The target is an FMN-dependent NADH:quinone oxidoreductase from Sphingomonadales. The site is a largely helical surface, bordered by loops and a short stretch of strand, and the binder is a nanobody of 125 residues.

Target sequence: MSERLLHVIGSPRGERSRSVKVAERLIEGLVAASPGASVETLNVCSAQLPALTGPVIEGRYALIEGREVADEVRAAWAQIGEAVAHFLSFDTIVFSVPMWNFGIPWQLKQYIDTITQPGMAFRVSETGVEGLGAGKRAILVASGALDIRAGTPGGELDHQVRFMQAWLGFIGITDVHVVHLRPTYGPPEAVEAAMAEAYASAEALVSDLSRASRV

Starting nanobody: QVQLVESGGGSVQAGGSLRLSCAASGSTLFIVRVGWFRQAPGKEREGVAALRPILGIKYYADSVKGRFTVSLDNAKNTVYLQMNSLKPEDTALYYCAARVPGFGWETLFDGFDYWGQGTQVTVSA

This is the structural model for those sequences.
């Protein structure tokens, strides 16, 4: 069975985004190491996801209880179900995530809210919450204008990687890797060095993951 | 109930372009995939392109990648197939198809529920 990769782009700049360029280099390496691998690309900023309005949210309870709902509400939940099934069909998910106001872009958050549904991405049991993403791998290419690092002044402001890791863990994806690209603003030599470091990290990660797969 | 009507077929010289349209009516809010298929005489029907309307993800058969583009106009409930650099081997009856939700999540080119009548594309050498 050939590996299926999803590239989730959380940047409105798309292919011009630095985090996308680093992610594409990473994906290229993963595909080269895994003959027959396939890649799909989803730019969440170009998606037209159903709005999670009050009627749509109330409709979830109605549908669970077998009650009638308006066609628009039923269609929204059918579309959400398709999006969840699509996400869960991949083995490796690579996220291109710029930092927006210390967190993730709202369009990526909308996608996450859409697919993170009870009975679809996770379920509740007697032993607690079980994520349905078990066995998958996630790779975060996290970019930021400022050089905010754990263990440094300002590191407490990172709600980008912290959020992504918490969410992925919640849905059962525990094989998570991070490639940092920071800073992306400032003197040209600092930005260029950040890009070079990110590419080197991506290449090292590909090498590490390829070696681990052979064991 | 979904109804699909193709248009835009015709005859063209090799290297030319055509744009096919697929107008959808009826219960279109439930469409989760739209696909373009073709069938040449004596051959099996094959998938050409597909689109997931909500996610905006587009798929192409290797034989048409780089030459064909699928797109959607939500306001008109119409899906387009722009065909450039046409070759004689693109000659076929072209169909539009739509999938609505049902049991199970089918593969990309399987499980389409509604089909148009087809529109003929003929590419002369």
């Amino acid at each position: 069975m050939s590996e299926r990769l999803l590239h989730v782009i959380g940047s409105p700049r798309g292919e011009r985004s630095r985090s996308v360029k680093v992610a594409e280099r990473l994906i290229e390496g993963l595909v080269a190491a895994s003959p027959g691998a396939s890649v799909e690309t989803l730019n969440v900023c170009s998606a037209q996801l159903p709005a999670l309005t009050g009627p749509v949210i109330e409709g979830r309870y109605a549908l669970i209880e077998g009650r009638e709902v308006a066609d628009e509400v039923r269609a929204a939940w059918a579309q959400i179900g398709e999006a969840v099934a699509h996400f869960l069909s991949f083995d490796t998910i690579v996220f291109s995530v710029p930092m927006w106001n210390f967190g993730i872009p709202w369009q990526l958050k909308q996608y996450i809210d859409t697919i993170t549904q009870p009975g679809m991405a996770f379920r509740v049991s007697e032993t607690g919450v079980e994520g349905l993403g078990a066995g998958k791998r996630a790779i975060l290419v996290a970019s930021g204008a400022l050089d905010i690092r754990a263990g440094t002044p300002g590191g407490e402001l990172d709600h980008q990687v912290r959020f992504m890791q918490a969410w992925l863990g919640f849905i059962g994806i525990t094989d998570v890797h991070v490639v940092h690209l920071r800073p992306t603003y400032g003197p040209p030599e600092a930005v260029e060095a950040a890009m070079a470091e990110a590419y080197a990290s991506a290449e090292a990660l590909v090498s590490d993951l390829s070696r681990a797969s052979r064991v | 109930q979904v109804q699909l009507v193709e248009s835009g077929g015709g005859s063209v010289q090799a290297g030319g372009s055509l744009r096919l349209s697929c107008a959808a009516s009826g219960s279109t809010l439930f469409i989760v995939r739209v696909g373009w298929f073709r069938q040449a005489p004596g051959k099996e029907r094959e998938g050409v392109a597909a689109l997931r309307p909500i996610l905006g993800i587009k798929y192409y058969a290797d034989s048409v990648k780089g030459r064909f583009t699928v797109s959607l106009d939500n306001a008109k409930n119409t899906v387009y197939l722009q065909m450039n650099s046409l070759k004689p081997e693109d000659t076929a009856l072209y169909y539009c198809a739509a999938r609505v939700p049902g049991f199970g999540w089918e593969t990309l080119f399987d499980g389409f529920d509604y089909w148009g009548q087809g529109t003929q594309v003929t590419v002369s050498a």

All structures and binding outcomes here come from computation, not measurement. Numbering runs sequentially along each chain, with no antibody scheme. Substitutions are always in the nanobody, and each step is compared with the current lead, initially the starting design.

What happens when valine 32 goes to histidine and isoleucine 57 to tyrosine? Val32, in CDR1, rests against target Glu82, and Ile57, in CDR2, against target Leu42 and His86.

Prediction: The pair is expected to give a much weaker binder, with no reliable placement on the target. Either larger ring could crowd the interface, but their effects cannot be separated.

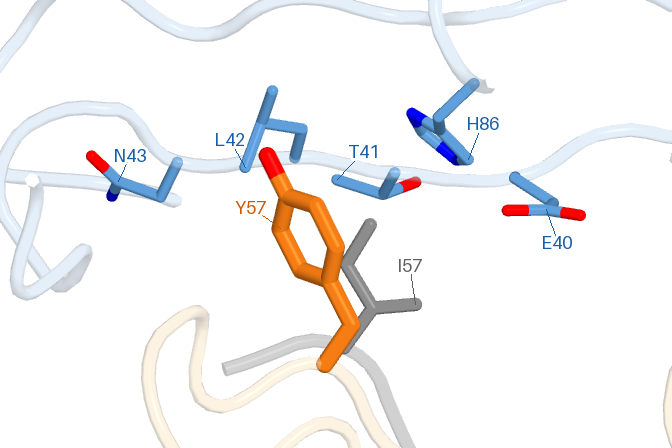
Isoleucine 57 to tyrosine, overlaid on the earlier pose near target Leu42 and His86, with the old side chain gray, the new one orange and target residues blue. These views use one predicted model apiece and draw its polar contacts as dashes; the text goes by what most predictions agree on, which may be fewer bonds.

What about valine 32 to leucine with tryptophan 105 to glycine? Val32 meets target Glu82, while Trp105, in CDR3, lies against target Ala85.

Prediction: Binding is predicted to be far worse. No dependable pose emerges, so contacts cannot show whether the longer leucine or the missing ring matters more.

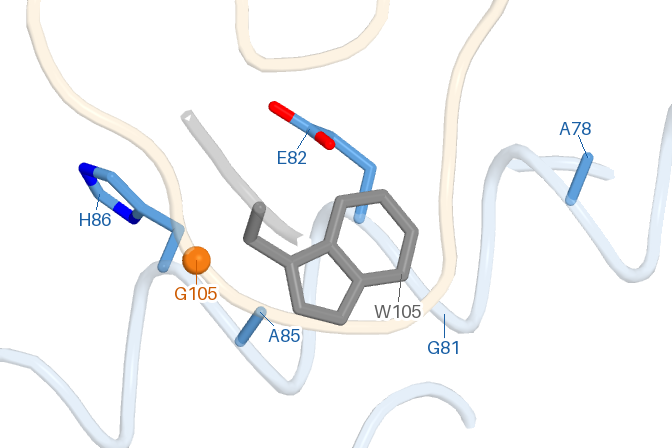
Tryptophan 105 to glycine, overlaid on the earlier pose near target Glu82 and Ala85.

How does the design respond to valine 32 to proline, isoleucine 57 to proline and proline 101 to alanine? The first two touch target Glu82 and the Leu42/His86 patch respectively, and Pro101, in CDR3, touches target Ala78.

Prediction: This step is predicted to be strongly deleterious, and the docking becomes uncertain. Proline restricts the backbone, so adding or removing it in all three loops may distort the binding surface.

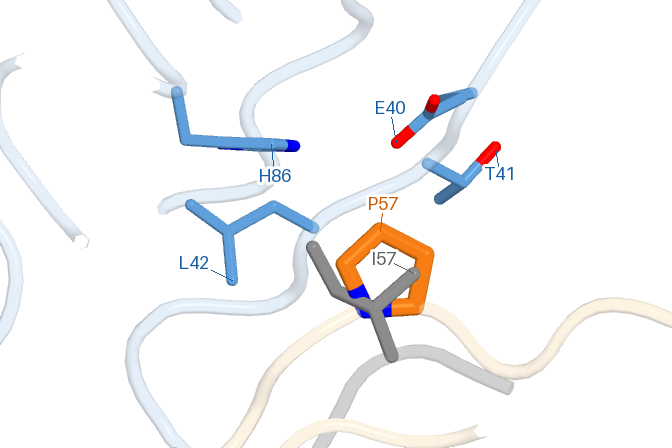
Isoleucine 57 to proline, overlaid on the earlier pose near target Leu42 and His86.

What comes of proline 53 to isoleucine and glycine 56 to asparagine? Neither CDR2 residue has a steady partner on the target.

Prediction: The variant is expected to be a stronger binder and becomes the current lead. Asn56 hydrogen-bonds to the backbone of target Ser46, while Ile53 makes no lasting contact. Nanobody Val32 also gains target Gln79, and nanobody Leu55 gains target Tyr111. The new hydrogen bond is a plausible contributor, though removing the proline may also let the loop settle.

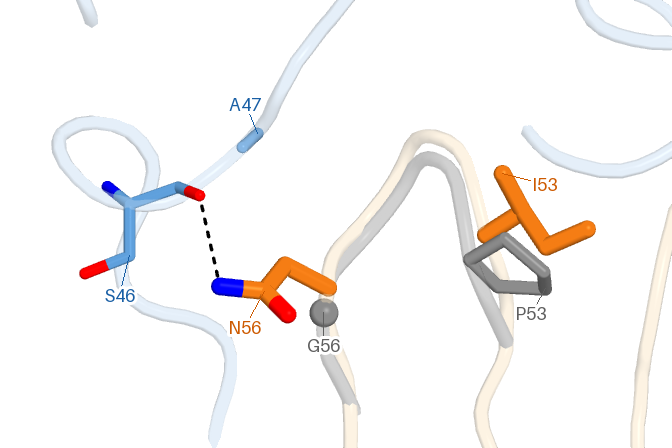
Glycine 56 to asparagine and proline 53 to isoleucine, with target Ser46 and Ala47.

What follows from isoleucine 54 to valine and leucine 55 to phenylalanine? In CDR2, Ile54 pairs backbone to backbone with target Gln48 and touches Leu49, Pro50 and Gln79. Leu55 sits against target Leu42, Ala83, His86 and Tyr111.

Prediction: This design is predicted to bind worse. Phe55 takes over the bond to target Gln48 and leaves His86, while Val54 reaches target Glu82 and Ala83. Hydrogen bonds from nanobody Asn56 to target Ser46 and from nanobody Leu29 to target Gln79 disappear. The bulky ring may push CDR2 out of register.

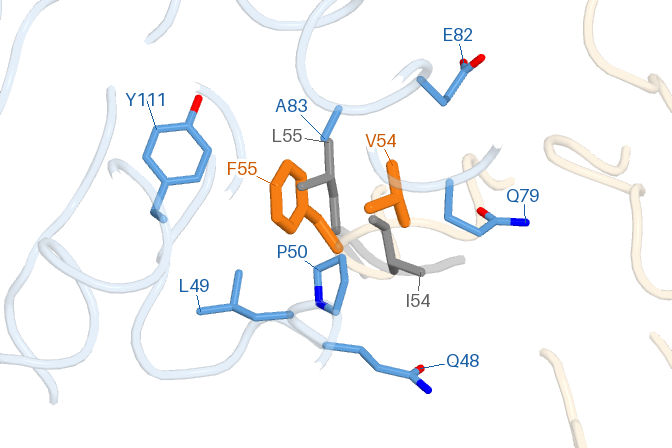
Leucine 55 to phenylalanine and isoleucine 54 to valine, with target Gln48, Pro50, Gln79 and Ala83.

What if leucine 29 goes to asparagine, phenylalanine 30 to alanine and isoleucine 57 to threonine? In CDR1, Leu29 touches target Glu72 and bonds through its backbone to Gln79, and Phe30 covers target Asp71, Arg74 and Ala75. Ile57 meets target Leu42 and His86.

Prediction: A much weaker binder is expected, without a trustworthy pose. All three substitutions remove hydrophobic surface, which probably costs packing in both loops.

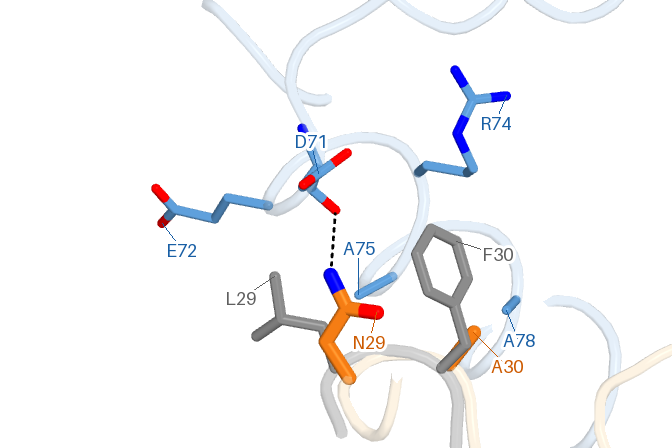
Leucine 29 to asparagine and phenylalanine 30 to alanine, with target Asp71, Glu72, Arg74 and Ala75.

How do leucine 29 to isoleucine and glycine 102 to proline fare? Leu29 contacts target Glu72 and Gln79, while Gly102, in CDR3, has no steady contact.

Prediction: The step is predicted to be beneficial, and both substitutions enter the current lead. Ile29 lies on target Asp71 and Ala75. Pro102 has no steady partner, but nanobody Trp105 gains target Trp77 and Met120, and nanobody Val32 gains target Ala78. Proline may stiffen CDR3 in a useful shape, though the isoleucine could equally be responsible.

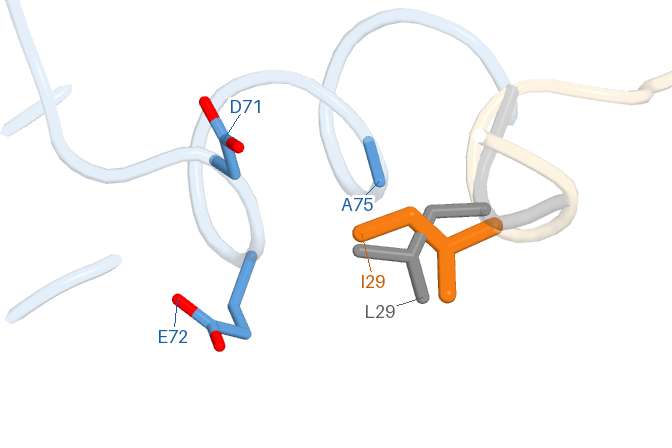
Leucine 29 to isoleucine, with target Asp71, Glu72 and Ala75.

What is the effect of phenylalanine 30 to tryptophan with valine 32 to arginine? Phe30 covers target Asp71, Arg74 and Ala75, and Val32 now fits against target Ala78, Gln79 and Glu82.

Prediction: The pair is predicted to be highly deleterious, leaving no convincing pose. Arginine could in principle pair with target Glu82, but the larger side chains may not fit so close to the helix.

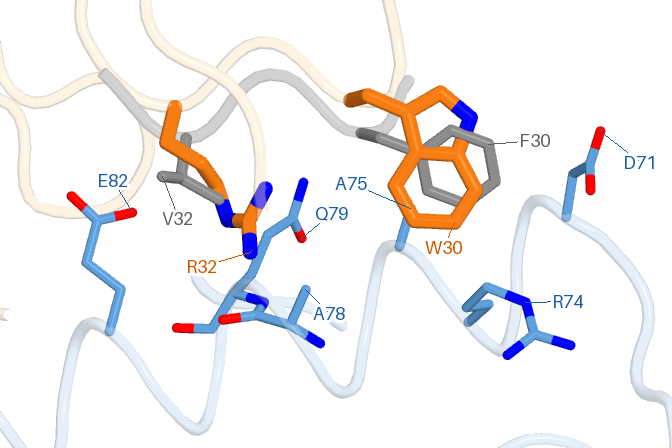
Valine 32 to arginine and phenylalanine 30 to tryptophan, with target Arg74, Ala75, Ala78 and Glu82.

What about isoleucine 54 to histidine with leucine 55 to alanine? Ile54 holds the backbone bond to target Gln48 and touches Leu49 and Gln79. Leu55 meets target Leu42, Ala83, His86 and Tyr111.

Prediction: The nanobody is predicted to bind far worse and cannot be placed with confidence. A polar ring beside a very short side chain probably matches this partly hydrophobic patch poorly.

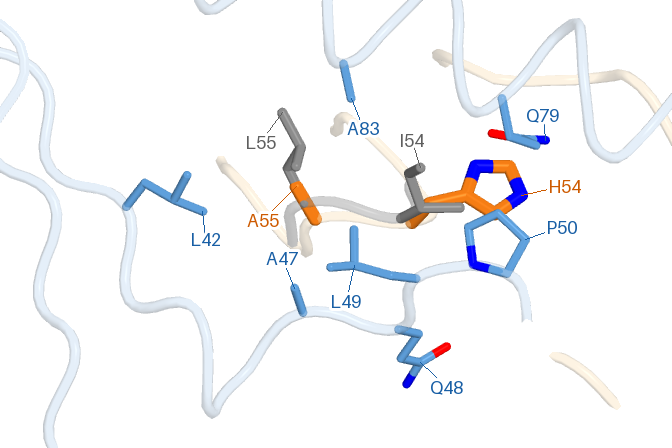
Isoleucine 54 to histidine and leucine 55 to alanine, overlaid on the earlier pose near target Leu42, Leu49, Gln79 and Ala83.

What happens with phenylalanine 103 to tyrosine and tryptophan 105 to glycine? In CDR3, Phe103 touches target Arg74. Trp105 lies among target Arg60, Ile64, Trp77 and Met120 and hydrogen-bonds to the backbone of Pro118.

Prediction: The step is predicted to be neutral, and the current lead stays. Gly105 has no steady contact, Tyr103 moves to target Glu82 and Ala85, and nanobody Phe109 leaves that alanine. A rearranged CDR3 may compensate, but the contacts do not fully explain why losing tryptophan costs so little.

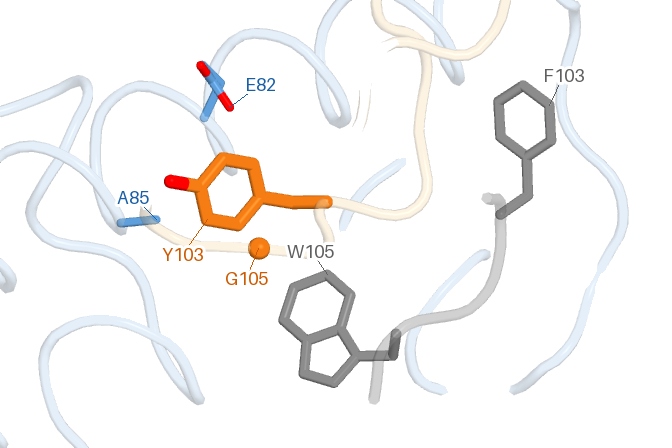
Tryptophan 105 to glycine and phenylalanine 103 to tyrosine, with the old binder overlaid on the new pose near target Glu82 and Ala85.

What results from isoleucine 54 to valine, phenylalanine 103 to tyrosine and glutamate 106 to proline? Ile54 contacts target Gln48, Leu49 and Gln79, Phe103 touches target Arg74, and Glu106, in CDR3, has no steady partner.

Prediction: This variant is predicted to bind better, and all three substitutions carry forward. Val54 keeps those contacts, adds target Glu82 and Ala83, and bonds through its backbone to Gln79. Tyr103 adds target Leu63 and a hydrogen bond to the backbone of Val69, while Pro106 rests on target Gly81 and Met120. Nanobody Arg33 now packs against target Glu82, and nanobody Pro101 gains a backbone bond to target Arg74. Both loops seem to sit closer, though no single substitution can be credited.

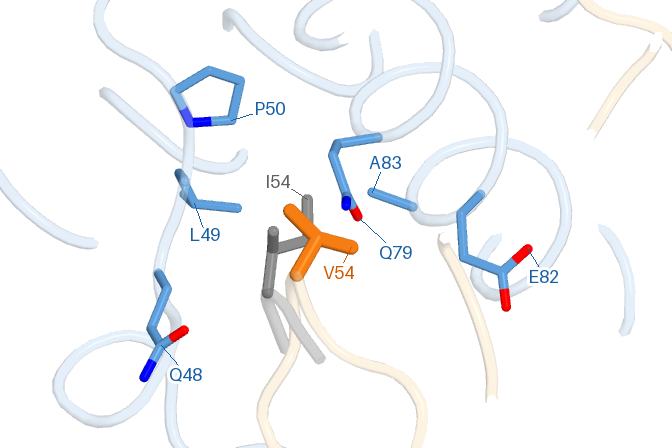
Isoleucine 54 to valine, with target Gln48, Leu49, Gln79, Glu82 and Ala83.

How does the design take phenylalanine 30 to glycine, isoleucine 53 to valine and leucine 108 to proline? Phe30 covers target Asp71, Arg74 and Ala75, Ile53 only grazes target Gln48 and Gln79, and Leu108, in CDR3, touches target Ala85.

Prediction: The result is expected to be a far weaker binder. Gly30 just brushes target Ala75, and neither Val53 nor Pro108 holds a contact. The pose shifts, and nanobody Val54 loses its bond to target Gln79. Removing hydrophobic supports from both CDR1 and CDR3 is a likely cause.

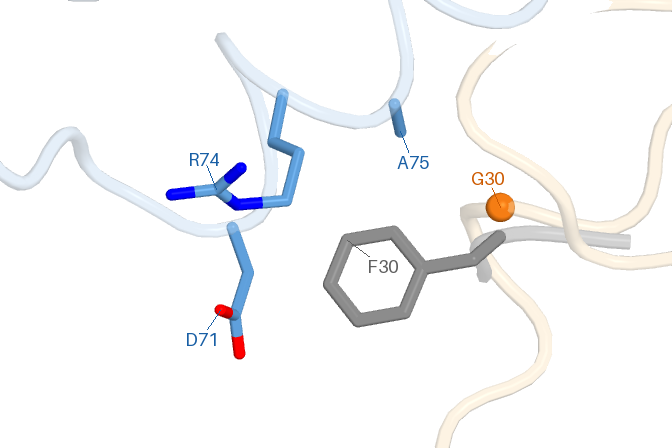
Phenylalanine 30 to glycine, with target Asp71, Arg74 and Ala75.

What do valine 32 to leucine and threonine 107 to asparagine do? Val32 fits against target Ala78, Gln79 and Glu82, while Thr107, in CDR3, has no steady contact.

Prediction: The step is predicted to be deleterious. Leu32 loses target Glu82, and Asn107 finds no partner. Nanobody Ile31 and Val54 lose their backbone bonds to target Gln79, and nanobody Arg33 stops packing on target Glu82. The longer leucine may hold the loops off the helix.

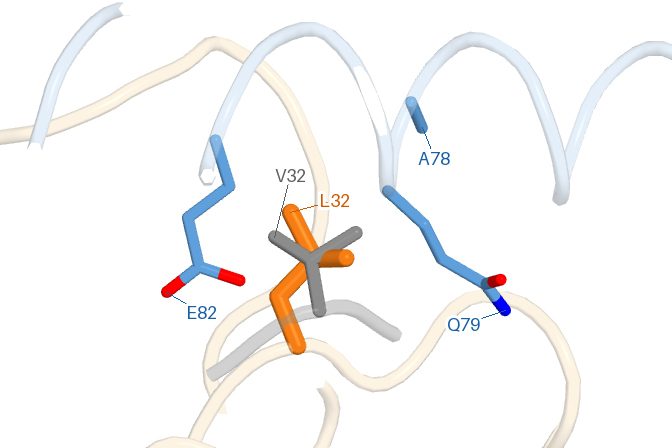
Valine 32 to leucine, with target Ala78, Gln79 and Glu82.

What about tryptophan 105 to glycine with aspartate 113 to glutamine? Trp105 nestles among target Arg60, Leu63, Ile64, Trp77 and Pro118, bonding to the backbone of that proline. Asp113, in CDR3, has no steady contact.

Prediction: Binding is predicted to be much worse. Neither new residue engages the target, and nanobody Arg33 and Val54 lose packing on target Glu82. Unlike the earlier neutral case, this CDR3 carries Pro106 and may be too stiff to compensate for the missing ring, although Gln113 could also contribute.

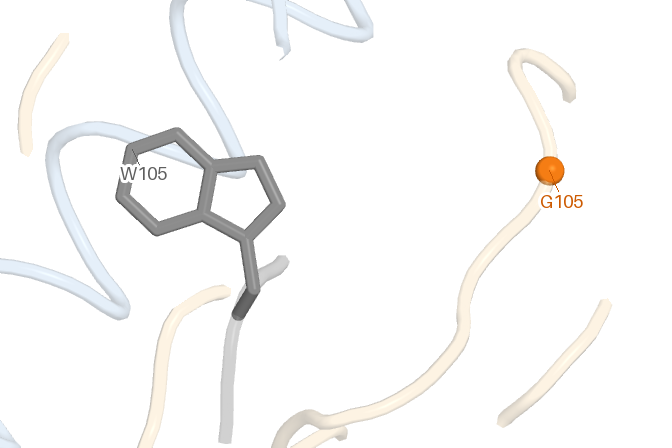
Tryptophan 105 to glycine, with the old binder overlaid on the new pose and no target residue near enough to draw.

What follows from arginine 52 to asparagine, valine 54 to histidine and proline 106 to tryptophan? Arg52, in CDR2, forms a salt bridge with target Glu82 and touches His86. Val54 contacts target Gln48, Leu49, Gln79, Glu82 and Ala83, and Pro106 meets target Gly81 and Met120.

Prediction: A weaker binder is expected. Asn52 offers target Glu82 only a hydrogen bond, and His54 retains just target Gln48 and Gln79. Trp106 adds target Val84 and Ala85, but nanobody Trp105 loses its bond to target Pro118. The extra packing apparently cannot repay the lost charge pairing and close fit.

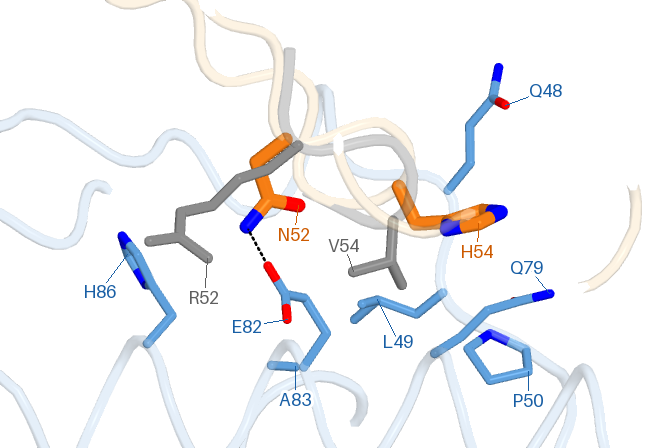
Valine 54 to histidine and arginine 52 to asparagine, with target Gln48, Gln79, Glu82 and His86.

How does valine 32 to leucine fare alongside aspartate 110 to alanine? Val32 touches target Ala78, Gln79 and Glu82, while Asp110, in CDR3, has no steady partner.

Prediction: This variant is predicted to bind worse. Leu32 keeps those contacts and Ala110 makes none, yet nanobody Ile31 and Val54 again lose their bonds to target Gln79, and nanobody Arg33 its packing on target Glu82. The same losses with a different companion substitution point to leucine being too long here.

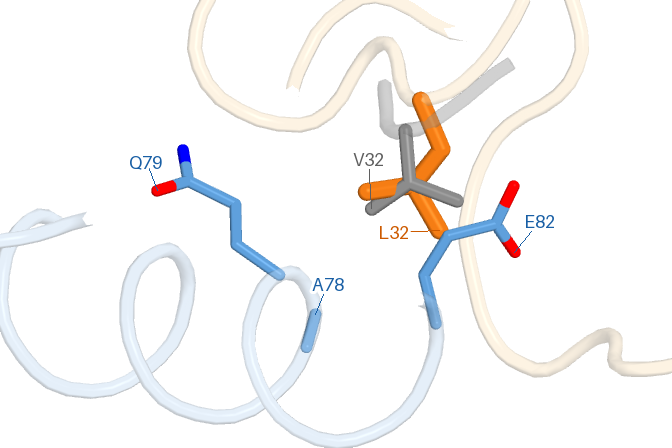
Valine 32 to leucine, with target Ala78, Gln79 and Glu82.

The best design overall carries Ile29, Ile53, Val54, Asn56, Pro102, Tyr103 and Pro106. It is predicted to bind far better than the starting nanobody, with a confidently modelled interface.

Final nanobody: QVQLVESGGGSVQAGGSLRLSCAASGSTIFIVRVGWFRQAPGKEREGVAALRIVLNIKYYADSVKGRFTVSLDNAKNTVYLQMNSLKPEDTALYYCAARVPPYGWPTLFDGFDYWGQGTQVTVSA

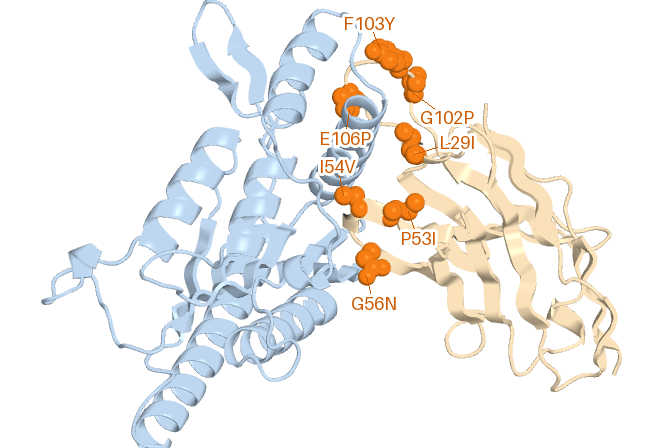
The final complex, with the target pale blue, the binder pale orange and side chains that differ from the start as orange spheres.

What does this target want from a binder? The predictions favor a close fit around target Gln79 and Glu82: compact valines at nanobody positions 32 and 54, backbone bonds from Ile31 and Val54 to the glutamine, and Arg33 and Arg52 paired with the glutamate. They favor hydrophobic cover on either side, with nanobody Ile29 and Phe30 over target Asp71 and Ala75, and nanobody Leu55 and Ile57 over target Leu42 and His86. Nanobody Asn56 adds a polar link to the target backbone.

In CDR3, the favored design has aromatic hydrogen-bond donors at 103 and 105 near target Leu63, prolines at 101, 102 and 106, and Leu108 on target Ala85. The predictions argue against enlarging position 32, placing histidine at 54, shrinking 30 or 55, and removing Trp105 from the finished loop. Because substitutions always come in groups, these preferences remain inferences.